Antibody Fv variants against human RNA-binding protein 12

Target, RNA-binding protein 12 (RBM12): FCVYLKGLPFEAENKHVIDFFKKLDIVEDSIYIAYGPNGKATGEGFVEFRNEADYKAALCRHKQYMGNRFIQVHPITK

Starting Fv, heavy and light variable domains: VH: QVQLVQSGAEVKKPGASVKVSCKASGYTFTSYYMNWVRQAPRQGLEWMGMIQPSEDETRYAQKFKDRVTMTRDTSTSTVYMELSSLRSEDTAVYYCARSGWDTGDYYFDYWGQGTLVTVSS VL: DIVMTQTPLSLSVTPGQPASISCRSSESLLYEDGETYFYWYLHKPGQPPQLLIYLGSNRASGVPDRFSGSGSGTDFTLKISRVEAEDVGVYYCMQSWDLPKTFGGGTKVEIK

Co-folded model of the target and the binder:
């Protein structure tokens, strides 16, 4: 039960992803934030949920604000 | 048939607190943000913050974050905005306004009737 | 914070004539999903504000087609093709691109 994240703030860290999905049962060590060759975040990421109910709730947070910027939450095909 | 009905006007002294209610009907309360927007005399509109009722998650404008508390009661479909340490500059009409949550529609499609809060010494 | 600058501050219009209101944002409001997070509201005296235009150019339900919104990135215009007495009030632009949500200073529209 994984989601793909887009539009993450430039300064996003694992703690921001955890806070964004608070009250959901995330797999914290599954959190991935993509960085480019210059060491700066690309705005993409992944995170896994322990159950289907929390995964579906996570998809409903699509275009919710992380910090001051709303982000995209997408299902992963396959 | 969406309705947002706010509590009545209030008169307060500086240093006091005010708590304004906004009762929602005609839609699924937990599927939308509730925002608070105010207008001081001879001034424009100012967004204060919002609450997501299903998550009890709040976001406050930095200007207000130390003085504002937004809460909700899902059993009565009611949102509350409490503003503390009132000053004369807080005299304004306070509106609740709903906006989308799960659709990403962040505009205010329905507004409460407004609540005048007067802060005078 | 994103600053929204409206011009003019006020507008006095002969009934039946067009009106145009401008709003400029300090940052682009075009998001990577292709949408523009920009809105127009009308605030009539004694009423709450009402939504006119959402996501740059879409008319809200019940808004007459004499109202149109246009613009790109940072520069936005609200046009009223023929101003009517019911259009009197203060018009506000708003952005939801970034928090806090911010409004323009308002444009008062009056009938001559």
């Amino acid at each position: 039960f994984c989601v793909y994240l887009k539009g993450l703030p430039f300064e996003a860290e694992n703690k921001h992803v955890i806070d964004f999905f608070k009250k959901l049962d995330i797999v914290e060590d599954s959190i991935y934030i993509a960085y480019g060759p210059n060491g700066k975040a690309t705005g993409e990421g992944f995170v896994e949920f322990r159950n289907e109910a929390d995964y579906k709730a996570a998809l409903c947070r699509h275009k919710q604000y992380m910090g001051n910027r709303f982000i995209q939450v997408h299902p992963i095909t396959k | 048939q969406v309705q947002l009905v706010q509590s009545g006007a209030e008169v307060k002294k500086p240093g006091a607190s005010v708590k304004v209610s906004c009762k929602a009907s005609g839609y699924t309360f937990t599927s939308y943000y509730m925002n608070w927007v105010r207008q001081a005399p001879r001034q424009g509109l100012e967004w204060m913050g919002m609450i997501q009722p299903s998550e009890d998650e709040t976001r406050y404008a930095q200007k207000f974050k130390d003085r504002v508390t937004m809460t909700r009661d899902t059993s009565t479909s009611t949102v509350y905005m409490e503003l503390s340490s009132l000053r004369s500059e807080d005299t304004a009409v306070y509106y609740c306004a709903r906006s989308g949550w799960d659709t990403g529609d962040y505009y205010f499609d329905y507004w409460g009737q407004g609540t005048l809060v007067t802060v005078s010494s | 914070d994103i600053v929204m600058t409206q011009t003019p501050l006020s507008l006095s219009v002969t009934p039946g004539q067009p009106a145009s209101i401008s709003c400029r944002s300090s940052e682009s409001l075009l998001y990577e999903d292709g949408e523009t997070y920009f809105y127009w509201y009308l605030h009539k005296p004694g009423q709450p504000p009402q939504l006119l235009i959402y996501l740059g150019s879409n008319r809200a339900s019940g808004v007459p087609d004499r109202f149109s919104g246009s613009g790109s990135g940072t520069d936005f215009t609200l046009k009223i093709s023929r101003v009517e007495a019911e259009d009197v009030g203060v018009y506000y632009c708003m952005q939801s691109w970034d928090l806090p949500k911010t409004f323009g200073g308002g444009t008062k529209v009056e009938i001559k």

The site centered on target residues K63 to Q72, two strand segments joined by a loop containing G67 and N68. In the starting design, the heavy chain met mainly target K63, Q64 and Y65. The light chain's CDR-L1 loop faced target K63, F70 and Q72, and its CDR-L3 loop faced target Y65, N68 and R69.

All structures and binding effects were computed, and none was measured. Binder residues are labeled heavy or light, and numbering is sequential along each chain. Each step changed the incumbent, the best design up to that point, and was compared with it.

Step 1. The binder bearing light Y37E was predicted to engage the target less tightly than the incumbent. The tyrosine had hydrogen-bonded to target K63 and rested against F70. Glutamate could in principle pair with a lysine, but it is shorter and has no ring to cover a phenylalanine. The variant could not be placed reliably, so this explanation remained tentative. The starting design was retained.

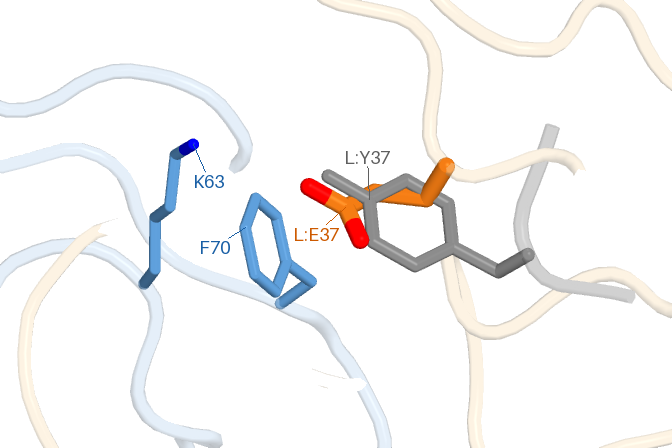
Light Y37E beside target K63 and F70, with the old side chain in gray, the new one in orange and target residues in blue. The close-ups each come from a single predicted structure, whose polar contacts are dashed; a bond that most other predictions lack is treated as absent in the text.

Step 2. The variant combining heavy Y106V and light D33Y was modelled as a worse binder than the incumbent. Heavy Y106, in CDR-H3, had hydrogen-bonded to the backbone of target K63 and Q64 and lain against K63 and Y65. Light D33 had formed a salt bridge with target K63. Valine lacks the reach and hydroxyl of tyrosine, and tyrosine lacks the charge of aspartate, so either change could have been responsible. No dependable pose emerged, and the pair was dropped.

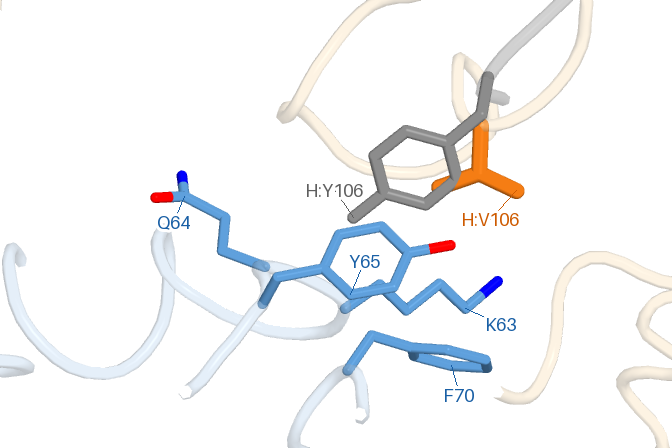
Heavy Y106V with target K63, Q64, Y65 and F70.

Step 3. Light D98Q amounted to a roughly neutral change for predicted binding. The aspartate had rested on target N68, whereas glutamine only grazed Y65, N68 and R69. Elsewhere, gains such as a salt bridge from light E32 to target K6 may have offset losses such as that from heavy E55 to target R61. The incumbent stayed.

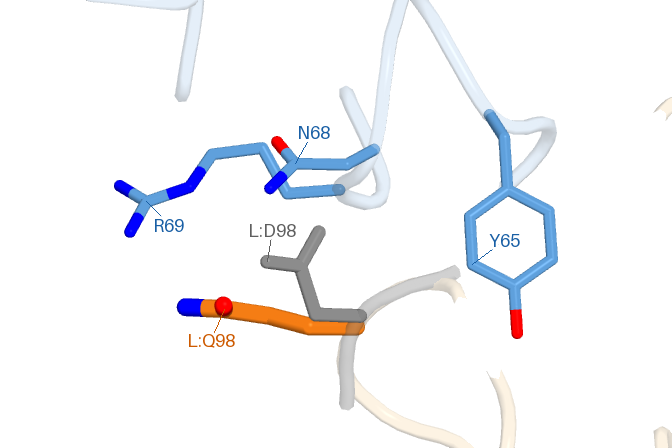
Light D98Q with target Y65, N68 and R69.

Step 4. With light W97I and light D98E in place, the target was predicted to be engaged better than by the incumbent. Isoleucine kept the tryptophan's contact with target R69 and also reached F70. Glutamate preserved the contact with target N68 and added packing and a salt bridge with R69, plausibly because it is one methylene longer than aspartate. Neither change could be credited alone, and both were carried forward.

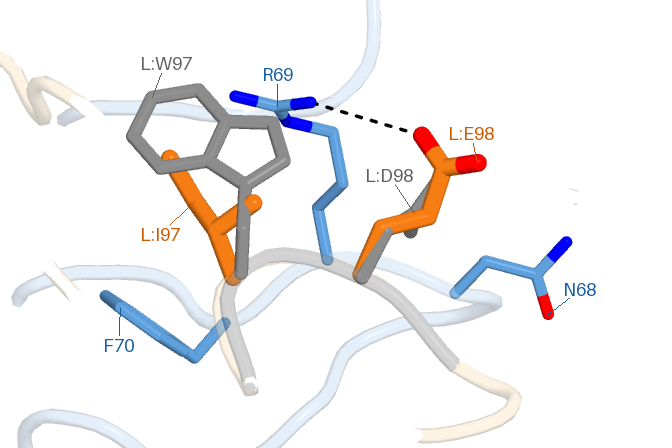
Light W97I and light D98E with target N68, R69 and F70.

Step 5. The expected effect of light D33L was weaker binding. The aspartate had lain against target K63 and formed a salt bridge with it, while leucine found no lasting partner. Heavy E55 and E57 also lost their salt bridges to target K23 and K22, respectively. A hydrophobic side chain apparently could not replace a negative charge near target K63, and the change was not kept.

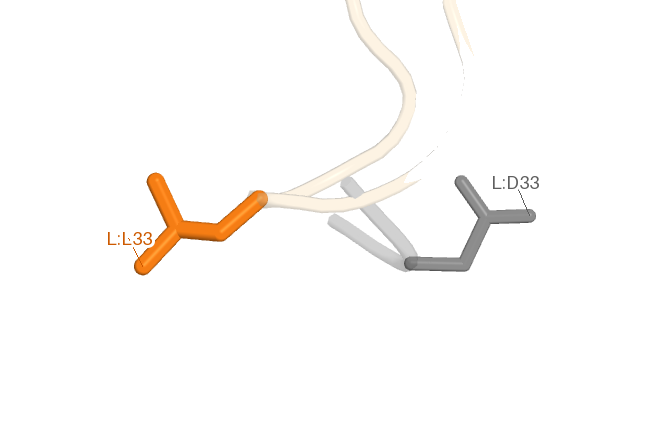
Light D33L, with the old binder laid onto the new pose and no target residue near enough to draw.

Step 6. Evaluating light Y37A together with light E98D suggested far poorer binding in the model. Alanine removed the hydroxyl and ring that had met target K63 and F70, and aspartate shortened the side chain that had paired with target R69. The variant's pose was too uncertain to assign new contacts, and the cost could not be divided between the changes. Both were discarded.

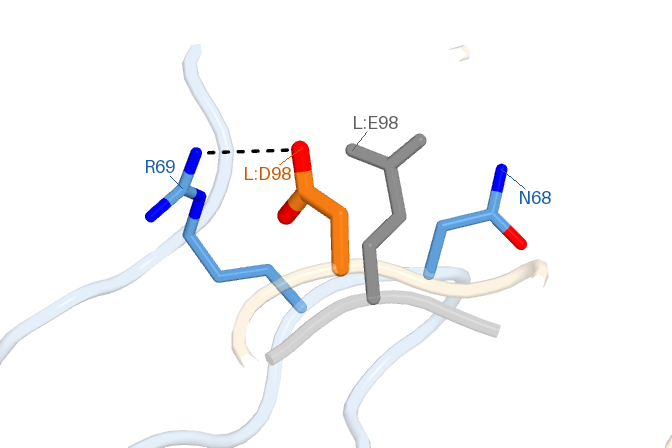
Light E98D with target N68 and R69.

Step 7. The binder bearing light K101I was predicted to engage the target about as tightly as the incumbent. At this CDR-L3 position, lysine and isoleucine alike only brushed target Y65, suggesting that hydrophobicity alone offered little. Target R69 gained a salt bridge with light E27 but lost its packing against light I97 and E98. The incumbent was retained.

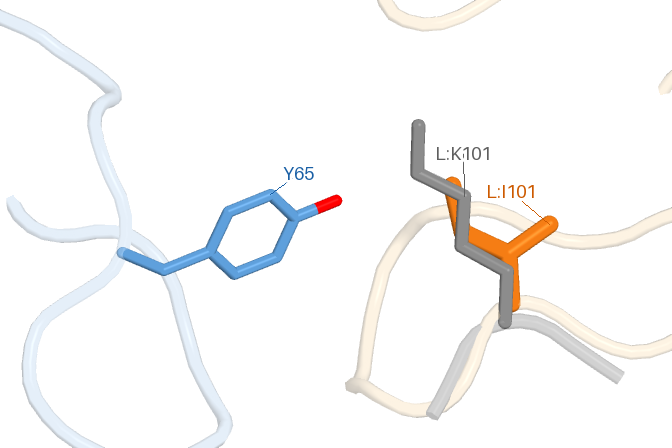
Light K101I with target Y65.

Step 8. The light K101Y variant was computed to be a far better binder than the incumbent. Where lysine had scarcely reached target Y65, tyrosine formed a hydrogen bond to it, and heavy R59 also settled against that residue. Given the isoleucine result, the benefit probably came from a hydroxyl held in position by a rigid ring. Some contacts were lost, including the backbone hydrogen bond from light S96 to target Y65. This variant became the incumbent.

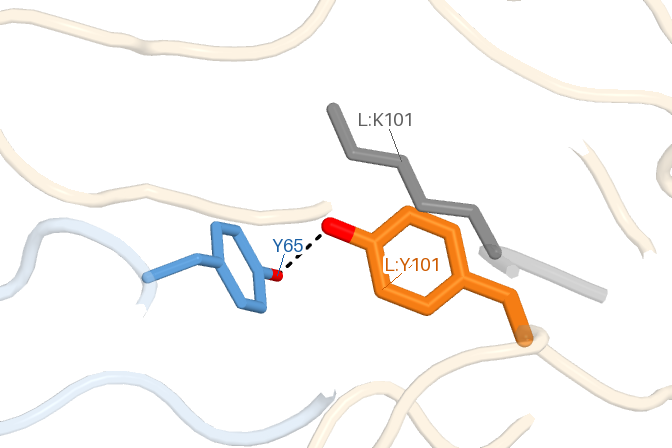
Light K101Y with target Y65.

Step 9. Light S96N represented a large downgrade to predicted binding. Serine and asparagine both made only glancing contact with target Y65 and F70, so the local contacts did not explain the result. Heavy W101, however, lost its hydrogen bonds to target Q64, which may mean that the larger side chain disturbed the fit between CDR-L3 and CDR-H3. Serine was kept.

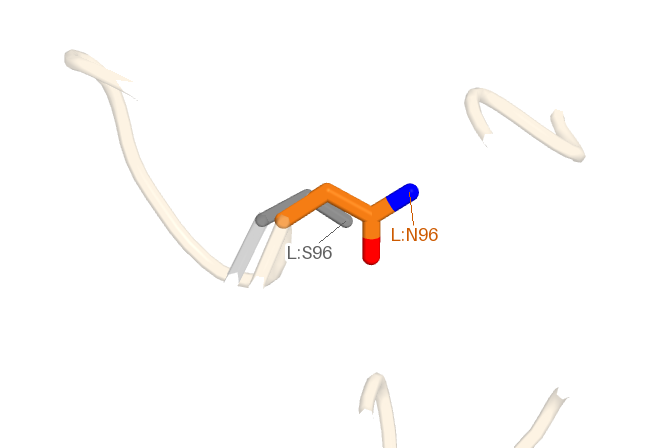
Light S96N, with no target residue near enough to draw.

Step 10. With light Y31I in place, modelled engagement of the target was far worse than with the incumbent. The tyrosine had hydrogen-bonded to the backbone of target F70 and lain across F70 and Q72. Isoleucine merely skimmed Q72, probably because a short, branched side chain could supply neither the flat surface nor the hydroxyl. The change was rejected.

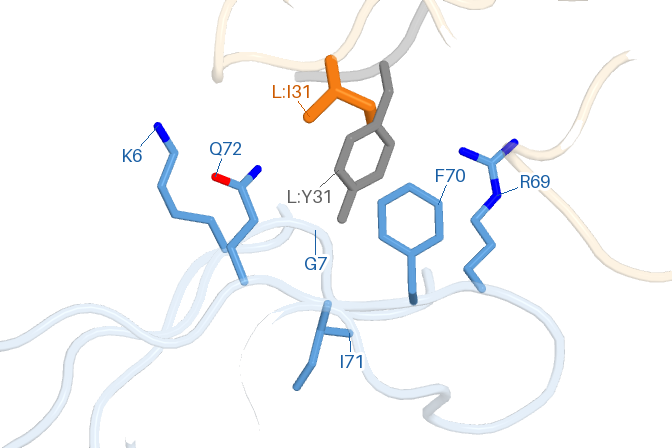
Light Y31I with target K6, G7 and R69 to Q72.

Step 11. The predicted effect of light E32T was stronger binding. Glutamate had sat at the fringe of target G7, R69 and Q72. Threonine hydrogen-bonded to target Q72, nestled against K6 and formed a backbone hydrogen bond with that lysine. A compact, neutral polar residue seemed to let CDR-L1 fit the target strands more closely, and the change was carried forward.

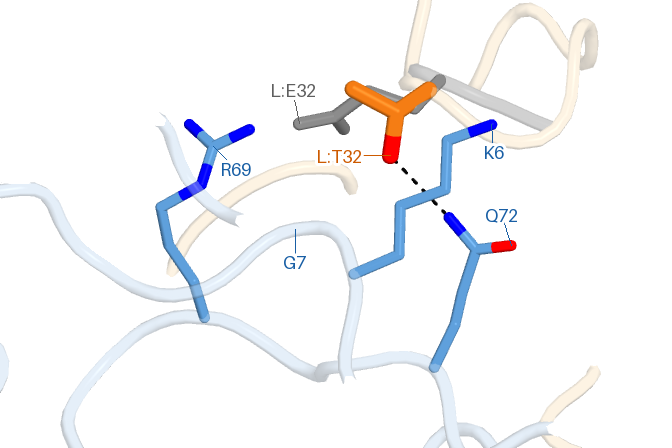
Light E32T with target K6, G7, R69 and Q72.

Step 12. Calculations on heavy Y106L together with light T32D suggested poorer binding. Leucine kept the tyrosine's contact with target F70 but lost the packing on Y65 and the hydrogen bond to the K63 backbone. Aspartate still hydrogen-bonded to target Q72 but, despite its complementary charge, gave up the contacts with K6. Heavy W101 also lost its hydrogen bonds to target Q64. Either change may have contributed, and neither was adopted.

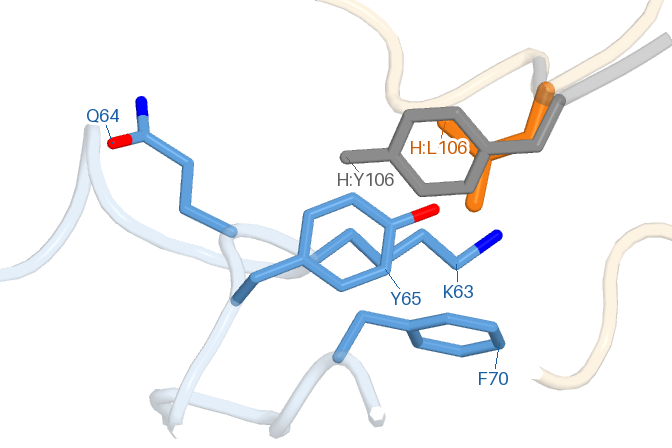
Heavy Y106L with target K63, Q64, Y65 and F70.

Step 13. The binder bearing light D33Q was predicted to engage the target far less tightly than the incumbent. In this background the aspartate only grazed target K63 and Q72, and glutamine was similarly marginal near K6 and E44, so direct contacts did not account for so large a drop. Heavy W101 lost its hydrogen bonds and packing with target Q64. As with leucine in step 5, removing the charge may have altered how the Fv sat on the target. Aspartate was retained.

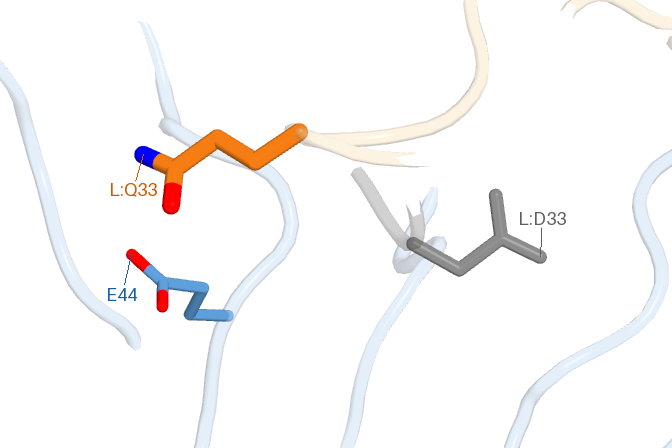
Light D33Q with target E44, the old binder laid onto the new pose.

Step 14. The heavy Y33R variant was modelled as a worse binder than the incumbent. This CDR-H1 tyrosine had leaned on target Y65, whereas arginine hydrogen-bonded to Q64. Heavy W101 lost its own hold on target Q64, suggesting that arginine competed for the same partner. Gains elsewhere, including a salt bridge from light D33 to target K63, did not appear to compensate, and the incumbent stayed.

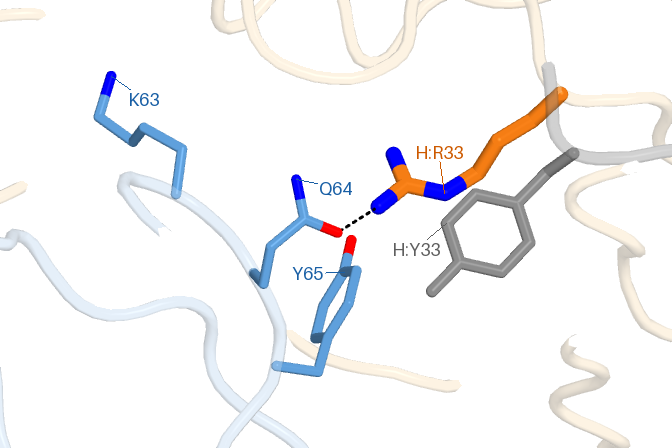
Heavy Y33R with target K63, Q64 and Y65.

The best design overall was that of step 11, which carried light E32T, W97I, D98E and K101Y with an unchanged heavy chain. It was predicted to bind far better than the starting design, and its interface was modelled with confidence.

Final Fv: VH: QVQLVQSGAEVKKPGASVKVSCKASGYTFTSYYMNWVRQAPRQGLEWMGMIQPSEDETRYAQKFKDRVTMTRDTSTSTVYMELSSLRSEDTAVYYCARSGWDTGDYYFDYWGQGTLVTVSS VL: DIVMTQTPLSLSVTPGQPASISCRSSESLLYTDGETYFYWYLHKPGQPPQLLIYLGSNRASGVPDRFSGSGSGTDFTLKISRVEAEDVGVYYCMQSIELPYTFGGGTKVEIK

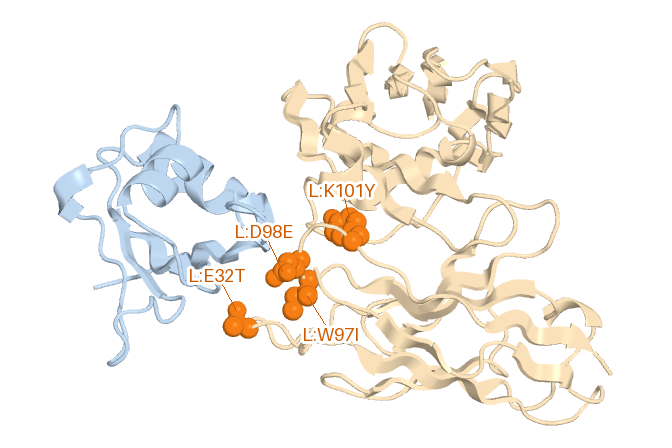
The whole final complex, with the target in pale blue, the binder in pale orange and side chains that differ from the start as orange spheres.

The predictions favored a binder that covered target K63, Q64, Y65 and F70 with aromatic side chains also able to form hydrogen bonds. Light Y31 and Y37 lay against target F70, heavy Y106 spanned K63, Y65 and F70, and heavy W101 held Q64. Light Y101 hydrogen-bonded to target Y65, which was enclosed by heavy Y33, M50 and R59 and light L99. Around this core, the predictions favored a small, neutral polar residue at light 32 for target K6 and Q72, and aspartate at light 33 near K63. Isoleucine at light 97 and glutamate at light 98, near target R69, were favored as a pair.

The predictions disfavored replacing the interface tyrosines with aliphatic or charged residues, although heavy Y106 was changed only alongside another position. They also weighed against removing the charge at light 33 or enlarging light S96 to asparagine. Several poorer variants lost the backbone hydrogen bond from heavy W101 to target Q64, making it a contact worth checking after any change elsewhere.